# Antibody variants against a bacterial CSD domain-containing protein

Target, a bacterial CSD domain-containing protein: MASGTVKWFNAEKGFGFISHQGNPDLFAHFSAIKSTGFKKLNEGDEVDFDVQQGQNGKGPQATNIVVTKAAPEGSYNSRPQRSNSW

Starting antibody Fv, each chain numbered sequentially: VH: EVQLVQSGAEVKKPGESLKISCKGSGYTSPAYIIGWVRQMPGKGLEWMGDILFYGLVTTYSEKFKVQVTISADKSISTAYLQWSSLKASDTAMYYCARLYIDTDAENGQYFDYWGQGTLVTVSS VL: DIVMTQTPLSLSVTPGQPASISCRSSQSLLDKKGNNILHWYLQKPGQSPQLLIYKASNRFSGVPDRFSGSGSGTDFTLKISRVEAEDVGVYYCSQTLTNPITFGQGTKVEIK

Predicted complex (target, then binder):
């Protein structure tokens, strides 16, 4: 289990990136978010996650993503996620 | 190095089906997106849609949404563009291109590498 | 949809002279981090398009420094400081800020 901060998340396209100190930015897809509601992240959210190594030479990605501290409202500038962004 | 190799030129009749391919190599990111761009004879470039290989998530231009199907087989790093019933107005050059994602910009995406193009000719 | 308008649509240039192409968008192309999500492509005769400039002013790898991009918001310019024979083709601007991704109509650059 690793921790990091959401760098950005595009709700329309369903993916974004997580800053992981001392490591390259990690790809985060909405399907990897552990949530019963809208599967989105906001810039500045603090998250816990697992690092899954890629296959066939692909780079690593974040899995089992859990928001541990939501970014303060007004600290990010994101559009609302559409309900059909799967 | 990133390379995109498209299937060869096609000469078809109206009503026939067609599936053209775009095979990629040299990628290292799970955020692997291939877009399809149409260029009608003597015309400019039109984005048709793209596919994110992770989860096989497609996005379509509304203009092309009901006219074509975009798909992929990630085991062979190949994207597809498919028509169930070609029309003469489908005569065009079709490019695939990688939509690179700049992680320092939320929408910093741009077509950095392009396939050689597939010429599709539909005539009776 | 964001409309991209290029001017001129055709440009004849004496070799060695500068060229300038304008691209105007119907909406601001600034993202929330201050990046201009506007890109320039060149399609040489008989070839696929190739990326020249990304995010308004950044030259892509291998692009000669005679190409430069500038502008912000809705008004952008591609400049070629000294046009060479290999620079002929159609230049397109494009935005990827908002779907659908859209392109300008193209500017054909010729040597006279």

All structures and effects described here were predicted, and none was measured.

## Heavy Y54N + N107W

Heavy Y54 lay against target F27 and H29 and hydrogen-bonded to Q61, while heavy N107 grazed target N10. The variant came out level with the parent sequence, which was retained. Asparagine kept the F27 contact and made a backbone hydrogen bond with H29, and tryptophan reached target N10, K13 and R79. Gains and losses may have cancelled.

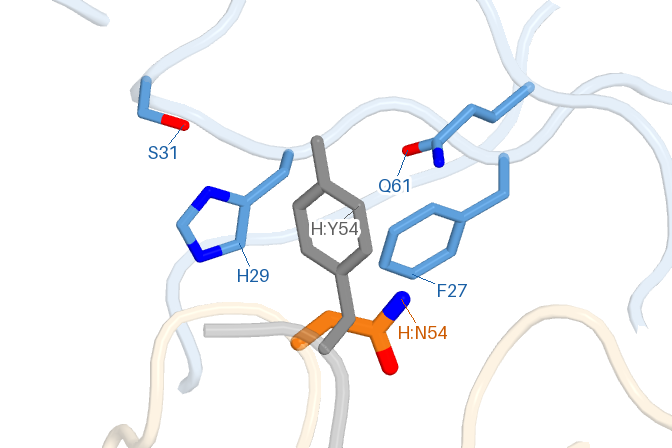
Heavy Y54N, with the old side chain gray, the new one orange, and target F27, H29 and Q61 blue. Each close-up shows one of several predicted models, with close polar atoms joined by dashes; the description keeps to bonds found in a majority of the models.

## Heavy Y54M + light N99D

The same heavy tyrosine was replaced along with light N99, which brushed target E12. The predicted effect was neutral, and neither edit was kept. Methionine still covered target F27 and H29, suggesting that a flexible nonpolar chain could stand in for the ring. The aspartate found no lasting partner.

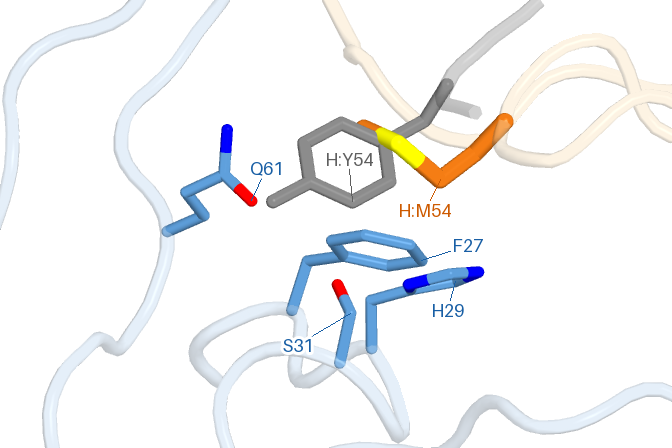
Heavy Y54M beside target F27, H29 and Q61.

## Heavy Y27H + Y54I

Heavy Y27 only skimmed target K58, whereas heavy Y54 met target F27, H29 and Q61. The prediction hardly moved, so the parent sequence stayed. Histidine settled against K58, and isoleucine preserved the F27 and H29 contacts without the bond to Q61.

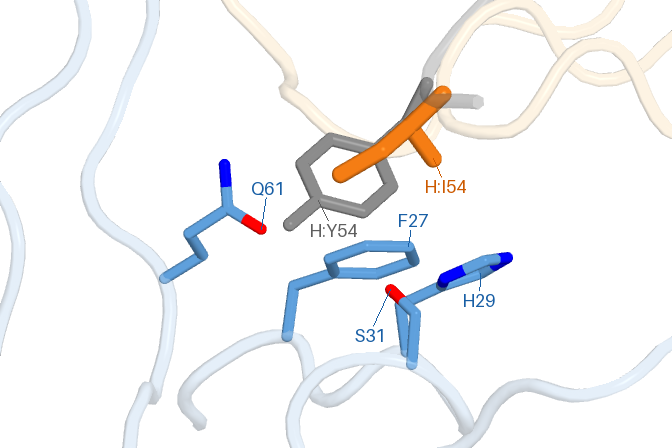
Heavy Y54I with target F27, H29 and Q61.

## Heavy P30L + light K33S

Heavy P30 rested on target F27 and G59, and light K33 lay just within reach of target K7 and E43. This pair finished about even and was set aside. Leucine contacted target K58 and Q61 instead, apparently an equal trade, while serine made no steady contact.

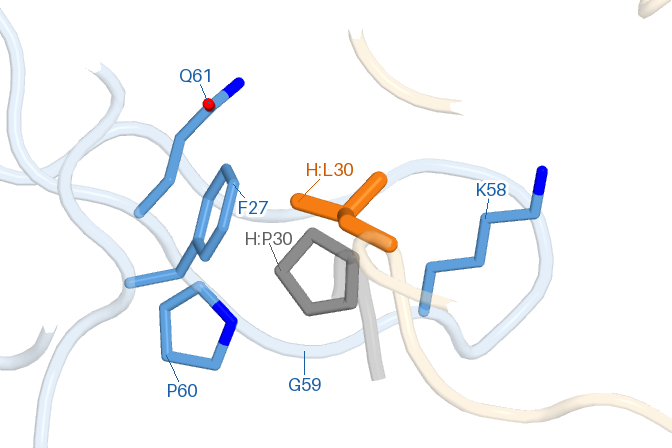
Heavy P30L among target F27, K58, G59 and Q61.

## Heavy T103L + light K32L

Heavy T103 made a backbone hydrogen bond with target W8, touched F17 and hydrogen-bonded to D25. Light K32 leaned on target N77. The variant came out behind in the prediction and was dropped. It could not be placed reliably on the target, so no contacts explain the loss. Removing either polar side chain might have contributed.

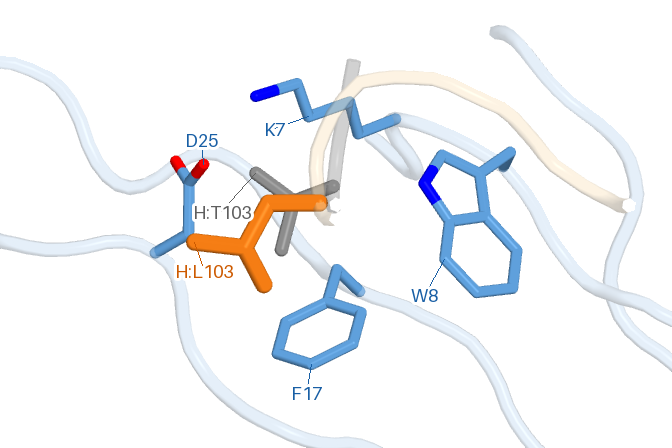
Heavy T103L with target W8, F17 and D25.

## Heavy T103K + N107E

Heavy T103 engaged target W8, F17 and D25, with heavy N107 at the edge of target N10. No clear predicted change followed, and neither edit was adopted. Lysine kept the W8 backbone bond and lay along F17 and D25, while glutamate had no stable contact. The threonine hydroxyl therefore seemed dispensable.

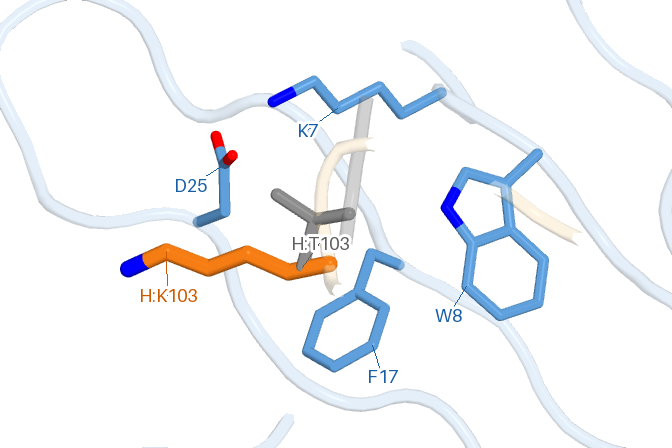
Heavy T103K near target W8, F17 and D25.

## Heavy Y27L + I101L

Heavy Y27 brushed target K58, and heavy I101 sat against target W8 and F15. The variant roughly tied with the parent sequence, which remained. Heavy L27 lost touch with the target, and heavy L101 met target F15 and F17, perhaps exchanging one aromatic neighbour for an equivalent one.

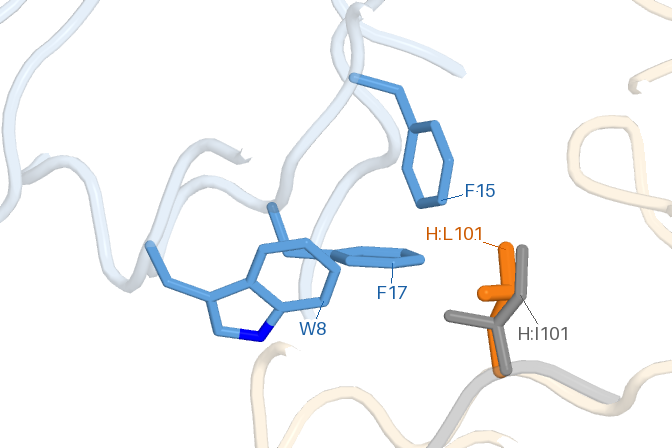
Heavy I101L among target W8, F15 and F17.

## Heavy Y54I

This edit alone replaced the heavy tyrosine facing target F27, H29 and Q61. Its predicted effect was neutral, and it was not kept. Isoleucine held F27 and H29 without bonding to Q61, implying that nonpolar contact was sufficient here.

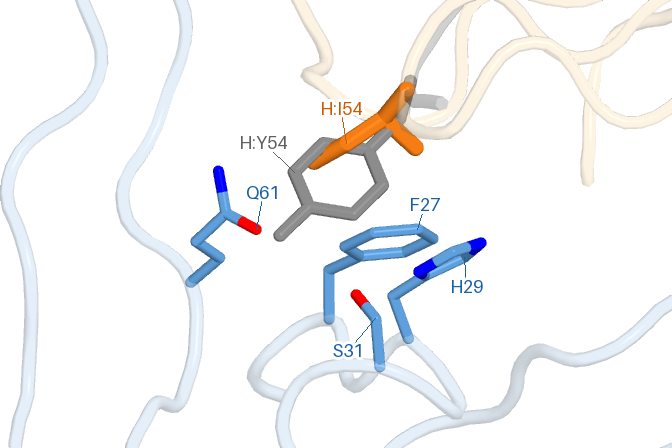
Heavy Y54I beside target F27, H29 and Q61.

## Heavy N107D

Heavy N107, in CDR-H3, had only a marginal contact with target N10. The variant came out level and was left behind. Aspartate formed a salt bridge with target R79, but exposed charges are already well solvated, which may explain why pairing them added little.

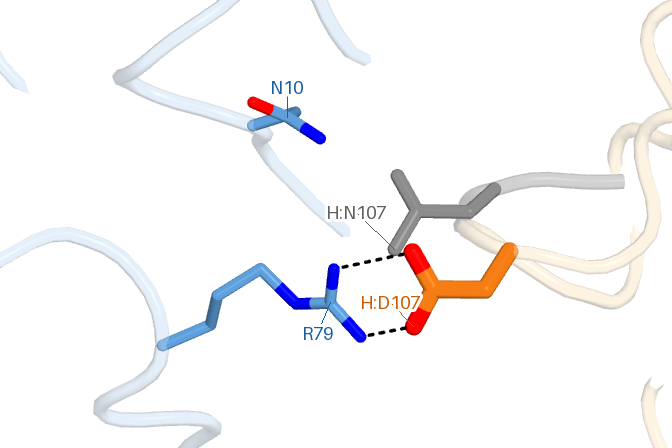
Heavy N107D with target N10 and R79.

## Heavy D104Y + E106L

Heavy D104 formed a salt bridge with target K7 but sat near the like-charged D25, and heavy E106 lay against target W8. The prediction was about unchanged, and the parent sequence stood. In a shifted pose, tyrosine only grazed K7, while leucine touched target W8 and Q81. Relief of repulsion may have offset the lost bridge.

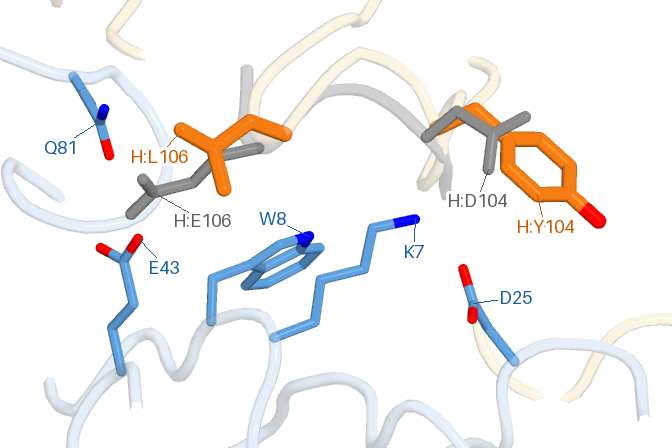
Heavy D104Y + E106L near target K7, W8, D25 and Q81, with the old binder laid onto the new pose.

## Heavy Y54D + D102S

Heavy Y54 spanned target F27, H29 and Q61, while heavy D102 scarcely reached target W8. The predicted effect was negligible, and both edits were discarded. Heavy D54 retained only F27, and serine skimmed target W8 and F17. The contacts do not explain why the reduced coverage was tolerated.

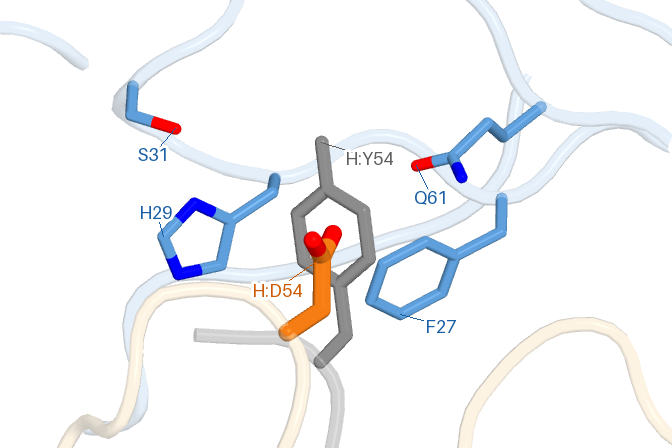
Heavy Y54D with target F27, H29 and Q61.

## Heavy T28S + P30L

In CDR-H1, heavy T28 shared a backbone-to-backbone hydrogen bond with target G59, and heavy P30 touched target F27 and G59. The variant came out ahead in the prediction and became the parent sequence.

The pose shifted, and leucine spanned target F27, K58, G59 and Q61. Serine only brushed the target's G57 to G59 loop, while heavy Y27 closed against K58. Since P30L had been neutral alongside light K33S, serine may have helped the leucine settle, though neither edit was tested alone.

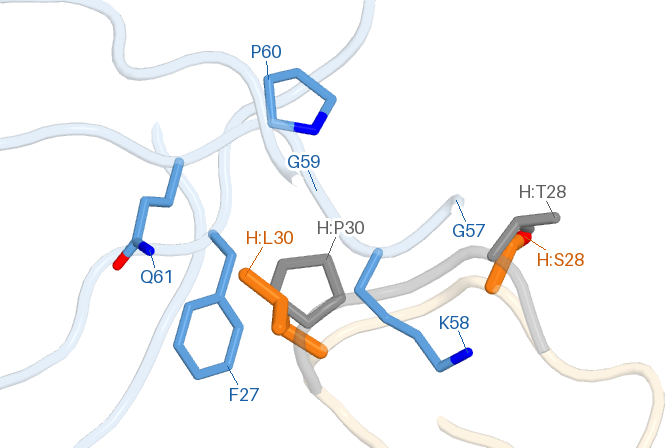
Heavy T28S + P30L beside target F27, K58, G59 and Q61.

## Heavy I101V

Heavy I101 rested against the rings of target W8 and F15. The predicted effect of removing one carbon was positive, and the edit was carried forward. Valine touched the same residues, so the contacts do not explain the gain. A smaller branched side chain may have fitted more easily, consistent with the lack of gain in the leucine variant.

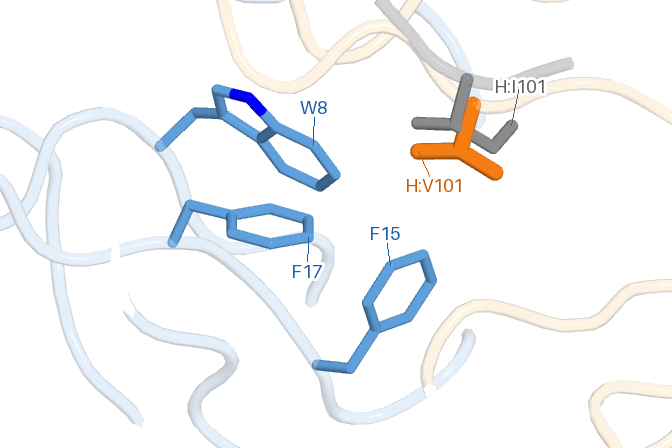
Heavy I101V among target W8, F15 and F17.

## Heavy S28G + N107H

In the model of the updated parent sequence, heavy S28 made the backbone bond with target G59, and heavy N107 grazed target S85. The variant finished level and was not adopted. Glycine lost that bond and skimmed target G57 and K58, while histidine brushed target N10. The bond thus appeared to matter little.

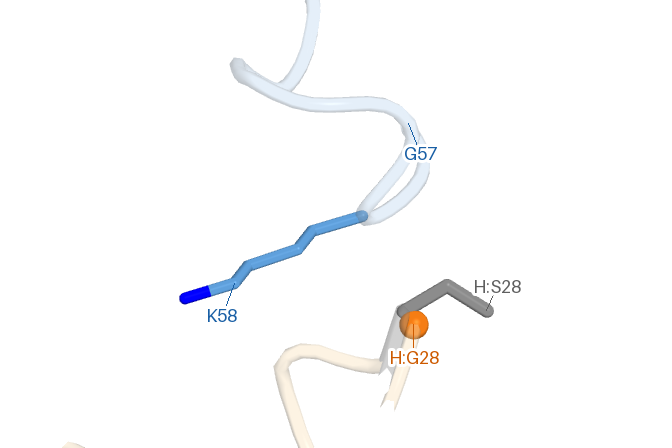
Heavy S28G near target G57 and K58.

## Heavy I33L + L52K

Heavy I33 and L52 both pressed on target F15, with I33 also touching target K13. This variant fell far behind in the prediction and was rejected. No trustworthy pose emerged. Lysine may have put a charge into a nonpolar contact near the positive K13, but the altered branching at heavy position 33 could also have been responsible.

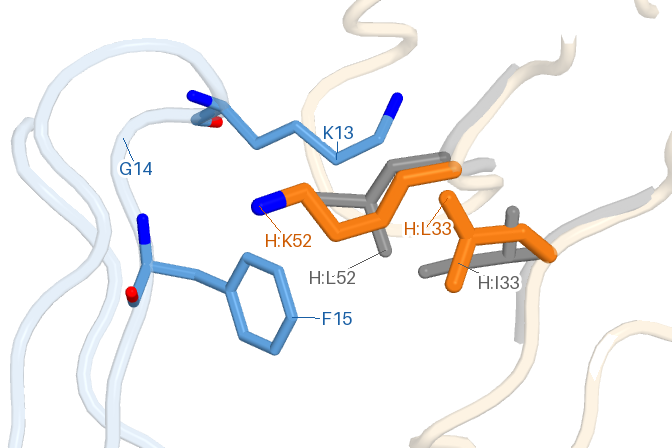
Heavy I33L + L52K near target K13 and F15, with the variant laid onto the earlier design's pose.

## Heavy A105V + Q109M

Heavy A105 lightly touched target W8, and heavy Q109 had no consistent target partner. The prediction put the variant ahead, and both edits were kept.

Valine remained at the edge of W8, while methionine lay against target K13 and F15, plausibly extending the nonpolar interface, although its contribution was not isolated. Elsewhere, light K33 gained a salt bridge with target E43, light K32 reached target Y76, and heavy Y54 added a backbone bond with target H29. Heavy S28 lost its bond to target G59, and heavy I33 and T59 released target K13.

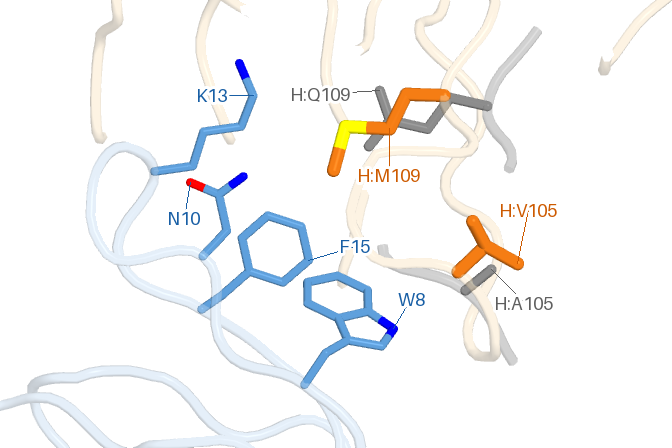
Heavy A105V + Q109M with target W8, K13 and F15.

## Heavy T28S + P30L + I101V + A105V + Q109M

The best design combined these edits and came out far ahead of the start in the prediction, with a confidently modelled interface.

Its sequence: VH: EVQLVQSGAEVKKPGESLKISCKGSGYSSLAYIIGWVRQMPGKGLEWMGDILFYGLVTTYSEKFKVQVTISADKSISTAYLQWSSLKASDTAMYYCARLYVDTDVENGMYFDYWGQGTLVTVSS VL: DIVMTQTPLSLSVTPGQPASISCRSSQSLLDKKGNNILHWYLQKPGQSPQLLIYKASNRFSGVPDRFSGSGSGTDFTLKISRVEAEDVGVYYCSQTLTNPITFGQGTKVEIK

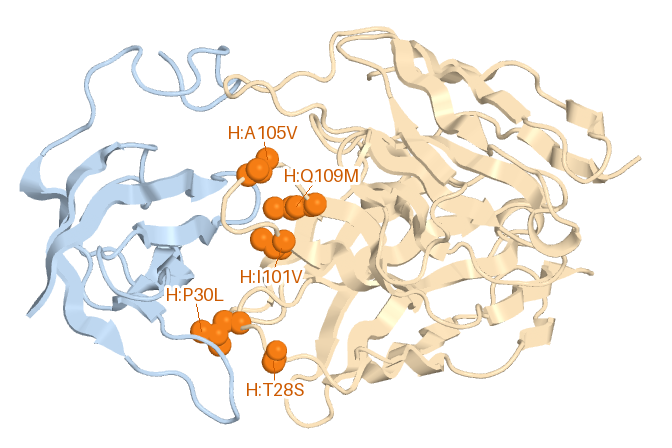
The whole final complex, with the target pale blue, the binder pale orange and side chains differing from the start as orange spheres.

## What the predictions favored

The predictions favored nonpolar cover for the target's aromatic strand residues. Compact heavy V101 met target W8 and F15, while heavy A31, I33, L52 and M109 surrounded F15. Heavy L30, favored together with S28, covered target F27, K58 and Q61. Polar contacts framed this core: heavy D102 and T103 made backbone bonds with target W8, and salt bridges joined heavy D50 to target K13, heavy D104 to target K7, and light K32 and K33 to target E43.

Heavy positions 54 and 107 accepted varied chemistry without predicted gain, even when a salt bridge was added. The combinations to avoid were heavy T103L + light K32L, which replaced polar contacts with leucines, and above all heavy I33L + L52K, which introduced charge into the nonpolar cluster around target F15.